# Fitting a minibinder to the helices of an SGNH/GDSL hydrolase

The target is an SGNH/GDSL hydrolase family protein from Negativibacillus, possibly a single domain of it. The binding site is mostly helical, with nonpolar side chains set among charged and polar ones.

Target sequence: MLIGPKERIVFFGDSLTKRTGRMDSEIPADRYAVSYVESYVDLLVKRLLIHFPQLEFTIYNRGVGGDTVLHLLERYQKDVLPLKPTLMFLWIGQNDAKNFDDSRFQKGVSCLLEWCRQDNIRVVLLSTSAHRDEHKMVFLERADRILLSLSQEYQVDYVDVKTPMLAVMEYNRSSQHPIMLFTDGSHLSELGNMLIADTVYDYLVSHQ

Starting binder, 67 residues: DDEVEAVIEEADEDGDLGLDTEELREGLREYIERSKDYIAFDPPDRRRQLLRIILADLIRQRRRRRR

Predicted structure:
């Protein structure tokens, strides 16, 4: 089990991390979620609470819609450090892929990982999400190669959330009963969020 | 201000900026004004690191438009 007792856990990222419904007054410049379903964070935390209540962990959601990695660097000091986190779940790259630059993304993520190391914050780094648009998938795959490489360089945990999504999308191509992972936009459905939450949960319980 | 000039001078050590230096200064100043509510009290070394990344990105954007 990767999470230890009394950890202070921050979920840092974009709209895929953001809590639906604007319940969190500590989140700066909140953008409206395009989905009213529970985020993967909410679902993951519920499962962790049921199975590991003795850990007594605290969680904070710091997802902001539309954020790129440079936006995360901008708000790290103000939005993250006052929480005194011990662990960060970092999920970023979907918006970087809209106008992707390998060097900007690599330098931005590298900088963020270096700051976390200096601040004694452990990181669990997620791959980017799958997307229905194959052109965007090309840039997301480039982002994933950078994320994986940096996870190895900084020796942080890396969770591949994309492979399970692609398996469902492949099933859907020939199914009469497709499983909807996305809403009308590029955001996750309830089942999409559940798939991410389960993927991250399974990683956490199988790793130290 | 002094941070903008320090970042510009560091980047110009390779002699790549040329006549574009003033536009790059203005780009950095615009970024700082836009982001000041977040970065104004950051440690100077972290703010400078962020500005280096911003400047490198501005330089790459300009070079792409010319090609």

The binder's second helix and the following loop lie along target Glu74, Arg75, Gln77 and Lys78. Its third helix runs from target Trp115 and Asp119, past Cys111, to Arg104 and Asp101. All structures and binding effects here are computed, not measured.

Each round makes swaps in the working design, the best binder so far.

## 1. What does Y31D/D37F/Y38F/R46K do?

Prediction: Affinity is far lower.

No reliable pose emerges. Originally, binder Tyr31 and the Asp37 backbone hydrogen-bond to target Glu74 and Lys78 respectively, while binder Arg46 rests on target Trp115, hydrogen-bonds to Gln118 and pairs with Asp119. With so much altered, no single swap can be blamed.

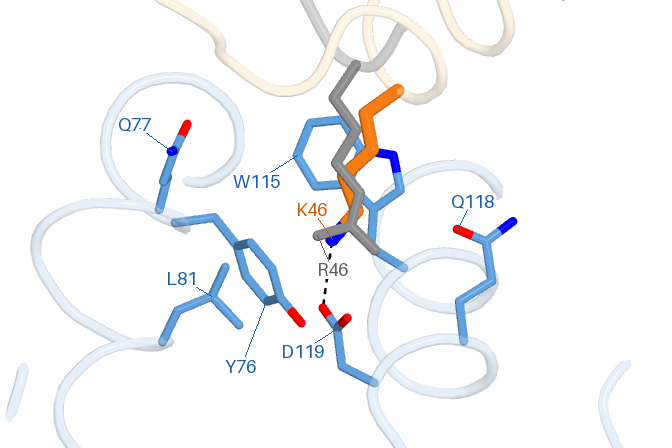
R46K near target Trp115, Gln118 and Asp119, with the old side chain gray, the new one orange and target residues blue. Here and below, any dashes link polar atoms that lie close in one sampled model; a bond that most other predictions lack is treated as absent in the text.

## 2. How does Y38A/D42E/L50I/I53V fare?

Prediction: The modelled interface deteriorates sharply.

Binder Ala38 loses the tyrosine's packing against target Arg75 and Lys78. Ile50 trades target Glu74 for Trp115, and Val53 no longer reaches target Cys111. Lost packing probably outweighs the gains, which include a hydrogen bond from Glu42 to the backbone of target Gln77.

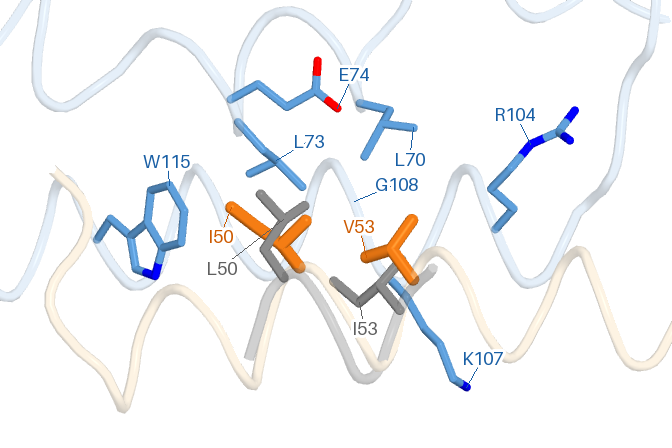
I53V and L50I beside target Leu73, Glu74, Lys107 and Trp115.

## 3. What comes of D42L/R46K/A56D/D57S?

Prediction: These swaps are expected to destabilize the complex severely.

The binder cannot be placed with confidence. Two residues that formed salt bridges are replaced: Arg46, paired with target Asp119, and Asp57, paired with target Arg104. Lysine keeps the charge at 46 but lacks arginine's flat, hydrogen-bonding tip, which may matter.

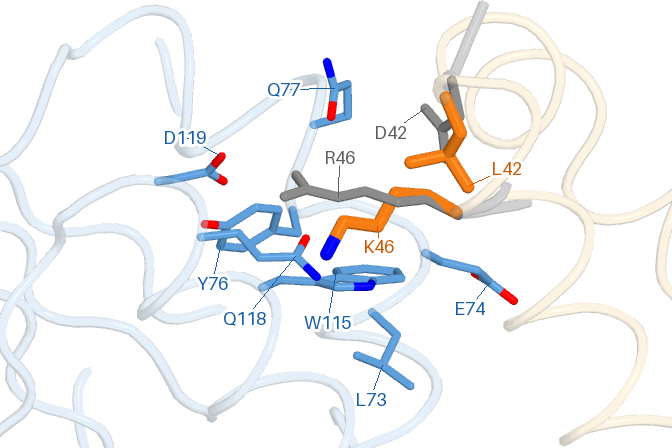
R46K and D42L laid onto the earlier pose, near target Gln77, Trp115 and Asp119.

## 4. What happens with R46A/R60L?

Prediction: The variant is far inferior by the score.

Its pose is uncertain. Binder Arg60 had paired with target Asp101 and hydrogen-bonded to Ser103. Losing it along with Arg46 plausibly loosens both ends of the third helix.

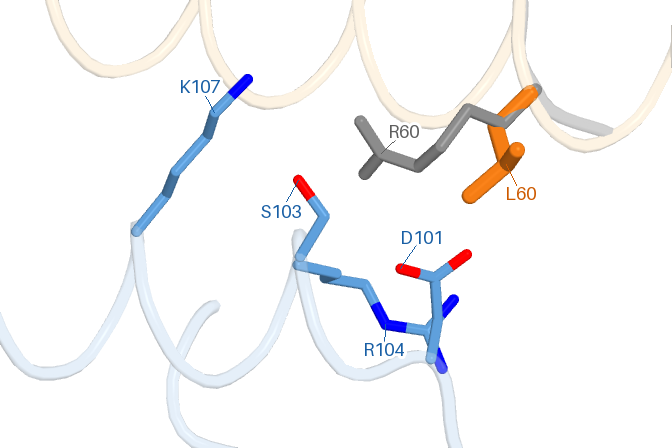
R60L laid onto the earlier pose, near target Asp101 and Ser103.

## 5. Where does D42N/R46V lead?

Prediction: Computed affinity is much lower.

Again there is no dependable pose. Asparagine neutralizes binder Asp42, which lay against target Gln77. The likelier problem is Val46, too short and nonpolar to reproduce arginine's bonds to target Gln118 and Asp119.

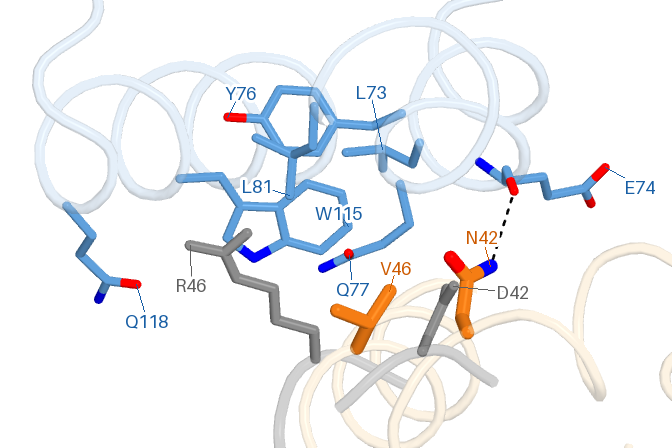
R46V and D42N with target Gln77, Trp115 and Gln118.

## 6. How does T21V/S35P/D42L/Q49E compare?

Prediction: It is inferior by the score.

Binder Leu42 contacts target Trp115 in place of Gln77. Glu49 keeps the hydrogen bond to that tryptophan but loses target Cys111, and position 21 has no lasting contact. Pro35 still touches target Glu74, though proline may strain the second helix.

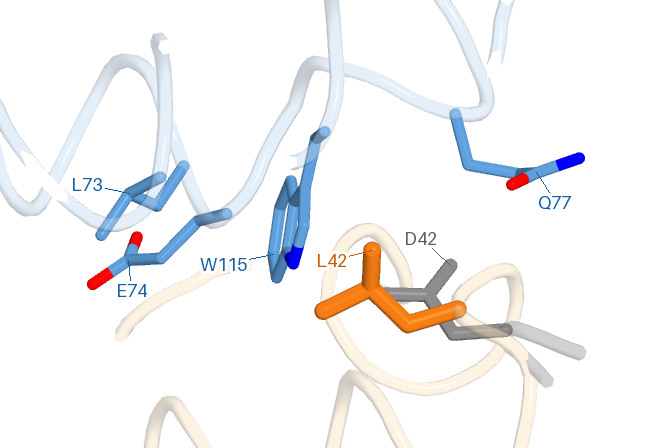
D42L near target Gln77 and Trp115.

## 7. What follows from D42L/I54V?

Prediction: The pair is expected to stabilize the complex, and it enters the working design.

Where binder Asp42 touched only target Gln77, leucine also reaches Trp115, whose ring suits a nonpolar neighbour. Binder Phe41 now settles against target Gln77 and Lys78. Position 54 just grazes target Leu70 either way, so Leu42 is the likelier contributor, although neither swap is tested alone.

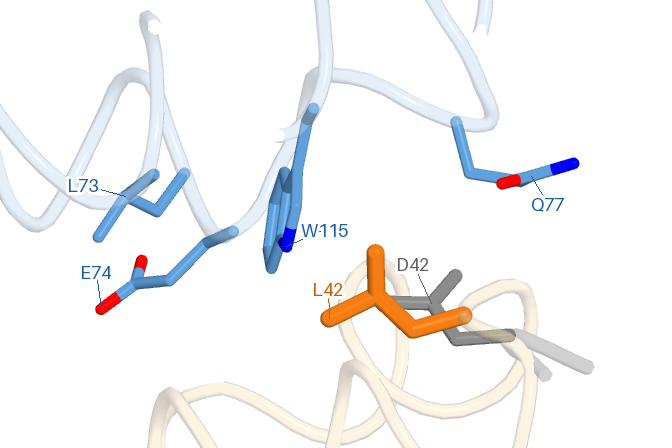
D42L among target Leu73, Gln77 and Trp115.

## 8. What does F41Y/Q49E do?

Prediction: Affinity is about the same, so the working design stays.

Binder Tyr41 lies against target Gln77 and Lys78 just as phenylalanine did. Glu49 gives up target Cys111 but retains the hydrogen bond to Trp115. Both swaps largely preserve shape, which may explain the tolerance.

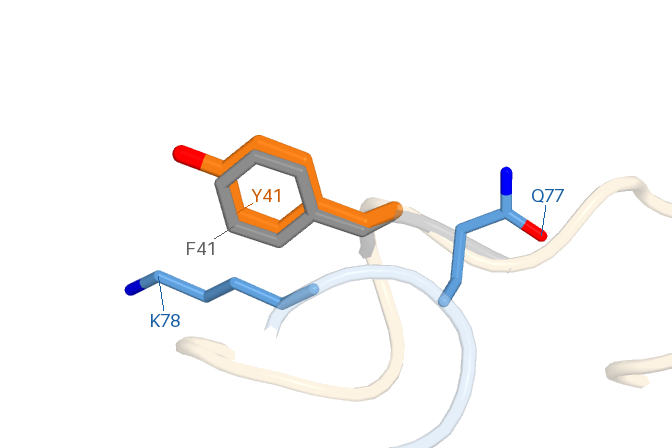
F41Y beside target Gln77 and Lys78.

## 9. How does D37E/R60K fare?

Prediction: It is roughly level by the score and is not kept.

The longer Glu37 turns a faint contact with target Lys78 into a salt bridge. Binder Lys60 still pairs with target Asp101 but loses the hydrogen bond to Ser103. These effects may cancel, or both may be small.

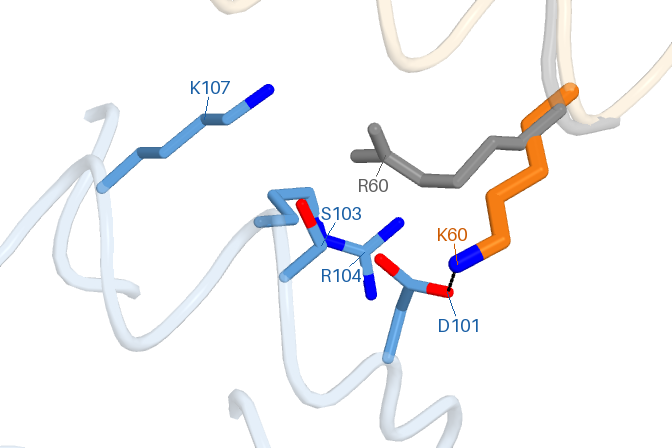
R60K near target Asp101, Ser103 and Lys107.

## 10. What happens with R46E/I53T?

Prediction: The modelled interface deteriorates badly.

The binder adopts a different pose, with Glu46 pairing with target Arg104 and Thr53 touching target Glu74. In the old arrangement, glutamate would presumably repel target Asp119, and threonine would offer less nonpolar surface to target Lys107 and Cys111.

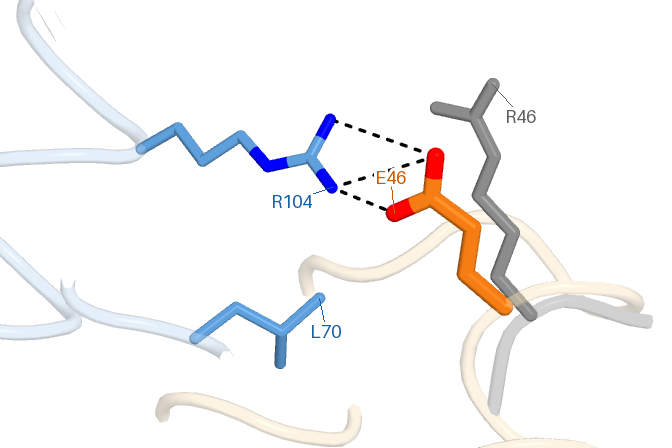
R46E near target Leu70 and Arg104, with the old binder laid onto the new pose.

## 11. Where does F41Y/D57S lead?

Prediction: Modelled affinity is far lower.

No trustworthy pose remains. Since F41Y is tolerated in round 8, suspicion falls on D57S. A short, neutral serine cannot form the aspartate's salt bridge with target Arg104 and may also lose the packing there.

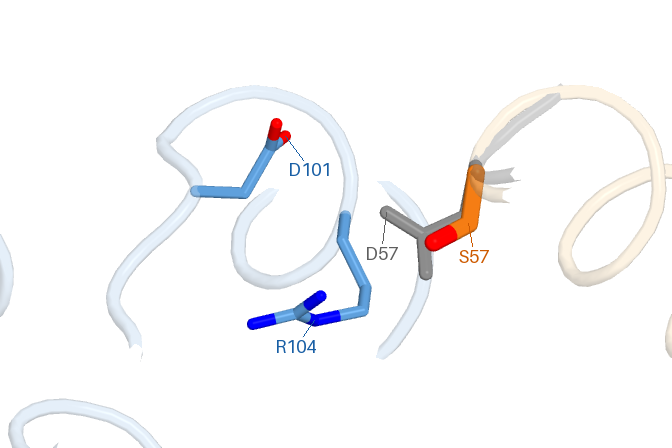
D57S laid onto the earlier pose, beside target Asp101 and Arg104.

## 12. How does D37Q/R60N compare?

Prediction: The score is essentially unchanged, and the working design stands.

Position 37 still only brushes target Lys78. Binder Asn60 loses the bonds to target Asp101 and Ser103, suggesting that they add little overall. Perhaps arginine's closeness to the positive target Lys107 offsets their benefit.

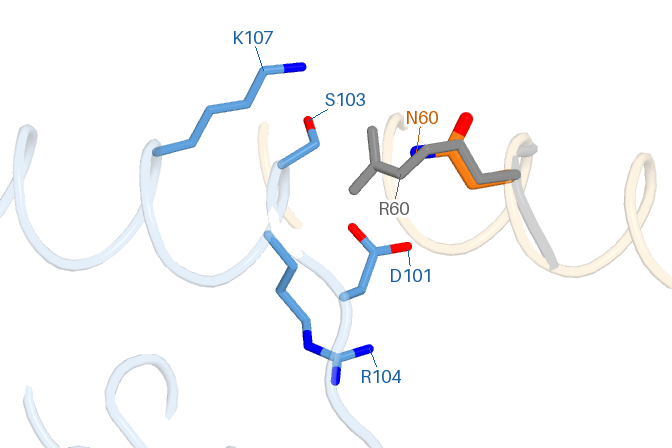
R60N with target Asp101, Ser103 and Lys107.

## 13. What comes of I39Y/R46M/Q49Y/D57N?

Prediction: The set is expected to destabilize the complex greatly.

The pose changes. Binder Met46 and Tyr49 leave target Trp115 for the area around Leu70, Tyr39 loses target Glu74, and Asn57 leaves target Arg104. Neutralizing positions 46 and 57 together may remove what aligns the third helix.

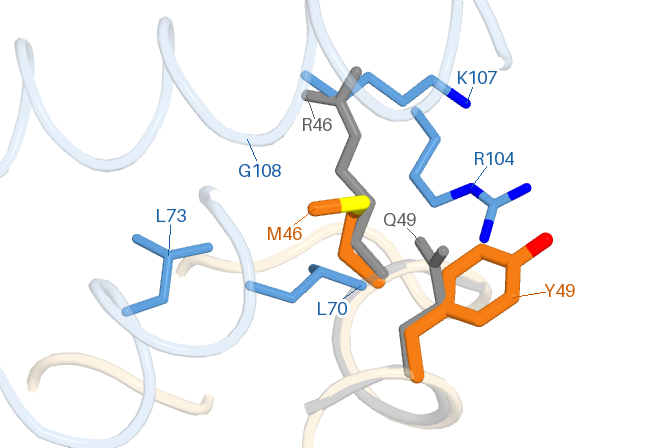
R46M and Q49Y near target Leu70, Arg104 and Lys107, with the old binder laid onto the new pose.

## 14. What follows from S35F/F41N/R46Y/L50K?

Prediction: By the score, this variant is far inferior.

Its placement is unresolved, so explanations are tentative. Besides replacing Arg46, it adds bulk beside target Glu74, removes the ring lying on target Gln77 and Lys78, and puts a charge where binder Leu50 met target Leu73.

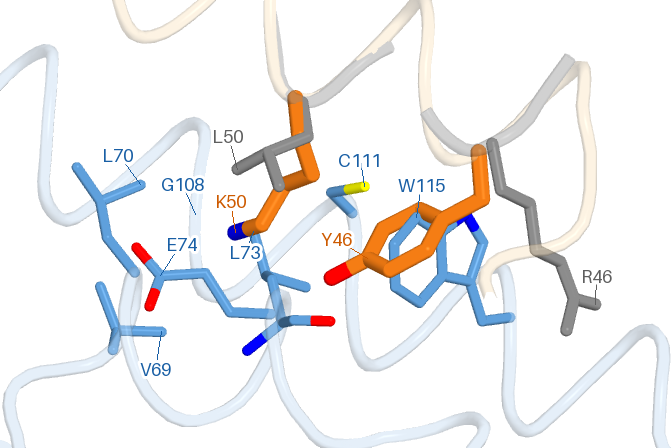
R46Y and L50K laid onto the earlier pose, near target Leu73, Glu74 and Trp115.

## 15. What does D2P/Y38N/F41Y/Q49E do?

Prediction: Affinity is higher in the model, and this becomes the working design.

Binder Asn38 keeps the tyrosine's contacts with target Glu74 and Arg75, and hydrogen-bonds to Lys78 where the ring only packed. Tyr41 and Glu49 behave as in round 8, where together they make little difference, and Pro2 has no steady target contact. That points to Asn38, an amide suited to this charged patch, though the other swaps may contribute.

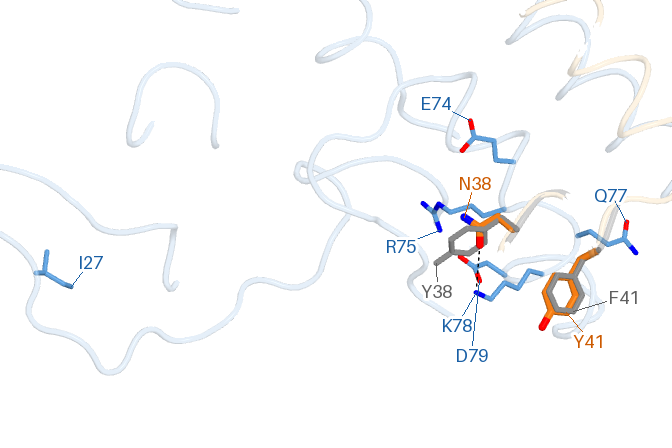
Y38N and F41Y beside target Glu74, Arg75, Gln77 and Lys78.

## 16. How does D57L/Q61G fare?

Prediction: The modelled interface deteriorates, so neither swap is kept.

Binder Leu57 lies against target Arg104 without the salt bridge, and this remaining packing may explain a milder loss than with serine. Gly61 drops a faint contact with the same arginine and may loosen the helix. Elsewhere, binder Ser35 loses target Glu74, and binder Arg60 loses target Ser103.

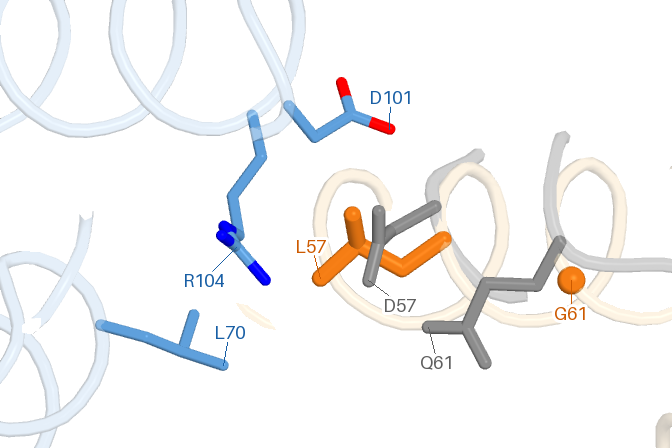
D57L and Q61G near target Asp101 and Arg104.

## What this target wants

The best design comes from round 15. It carries D2P/Y38N/F41Y/D42L/Q49E/I54V, with a confidently modelled interface and higher predicted affinity than the start.

Final sequence: DPEVEAVIEEADEDGDLGLDTEELREGLREYIERSKDNIAYLPPDRRRELLRIVLADLIRQRRRRRR

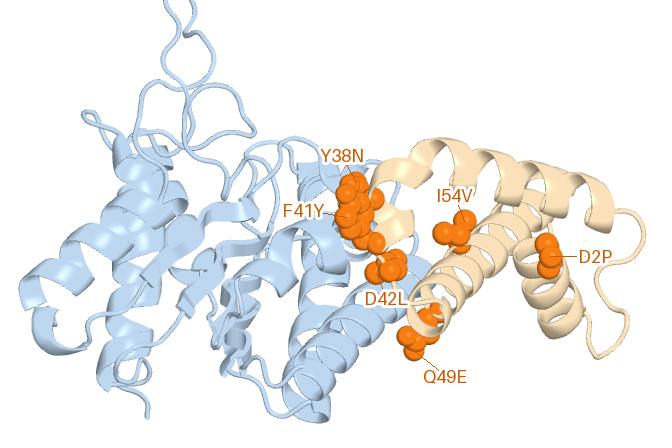
The final complex, with the target pale blue, the binder pale orange and side chains that differ from the start as orange spheres.

The predictions favor two charged anchors on the binder's third helix: Arg46 against target Trp115, Gln118 and Asp119, and Asp57 against target Arg104. Every variant replacing either scores lower, even with lysine at 46, although other swaps are always present. Between them, nonpolar Leu50 and Ile53 appear worth keeping, while either glutamine or glutamate at 49 can hydrogen-bond to target Trp115.

Along the second helix and loop, the favored design has a hydrogen-bonding asparagine at 38, an aromatic ring at 41 and a leucine at 42 that reaches target Trp115. Binder Tyr31, Ser35 and Ile39 remain around target Glu74. Binder positions 37 and 60 tolerate the polar alternatives tried.

The predictions disfavor combinations that neutralize or reverse the anchors, trim the central packing or add charge to it, or put proline or glycine within the contacting helices.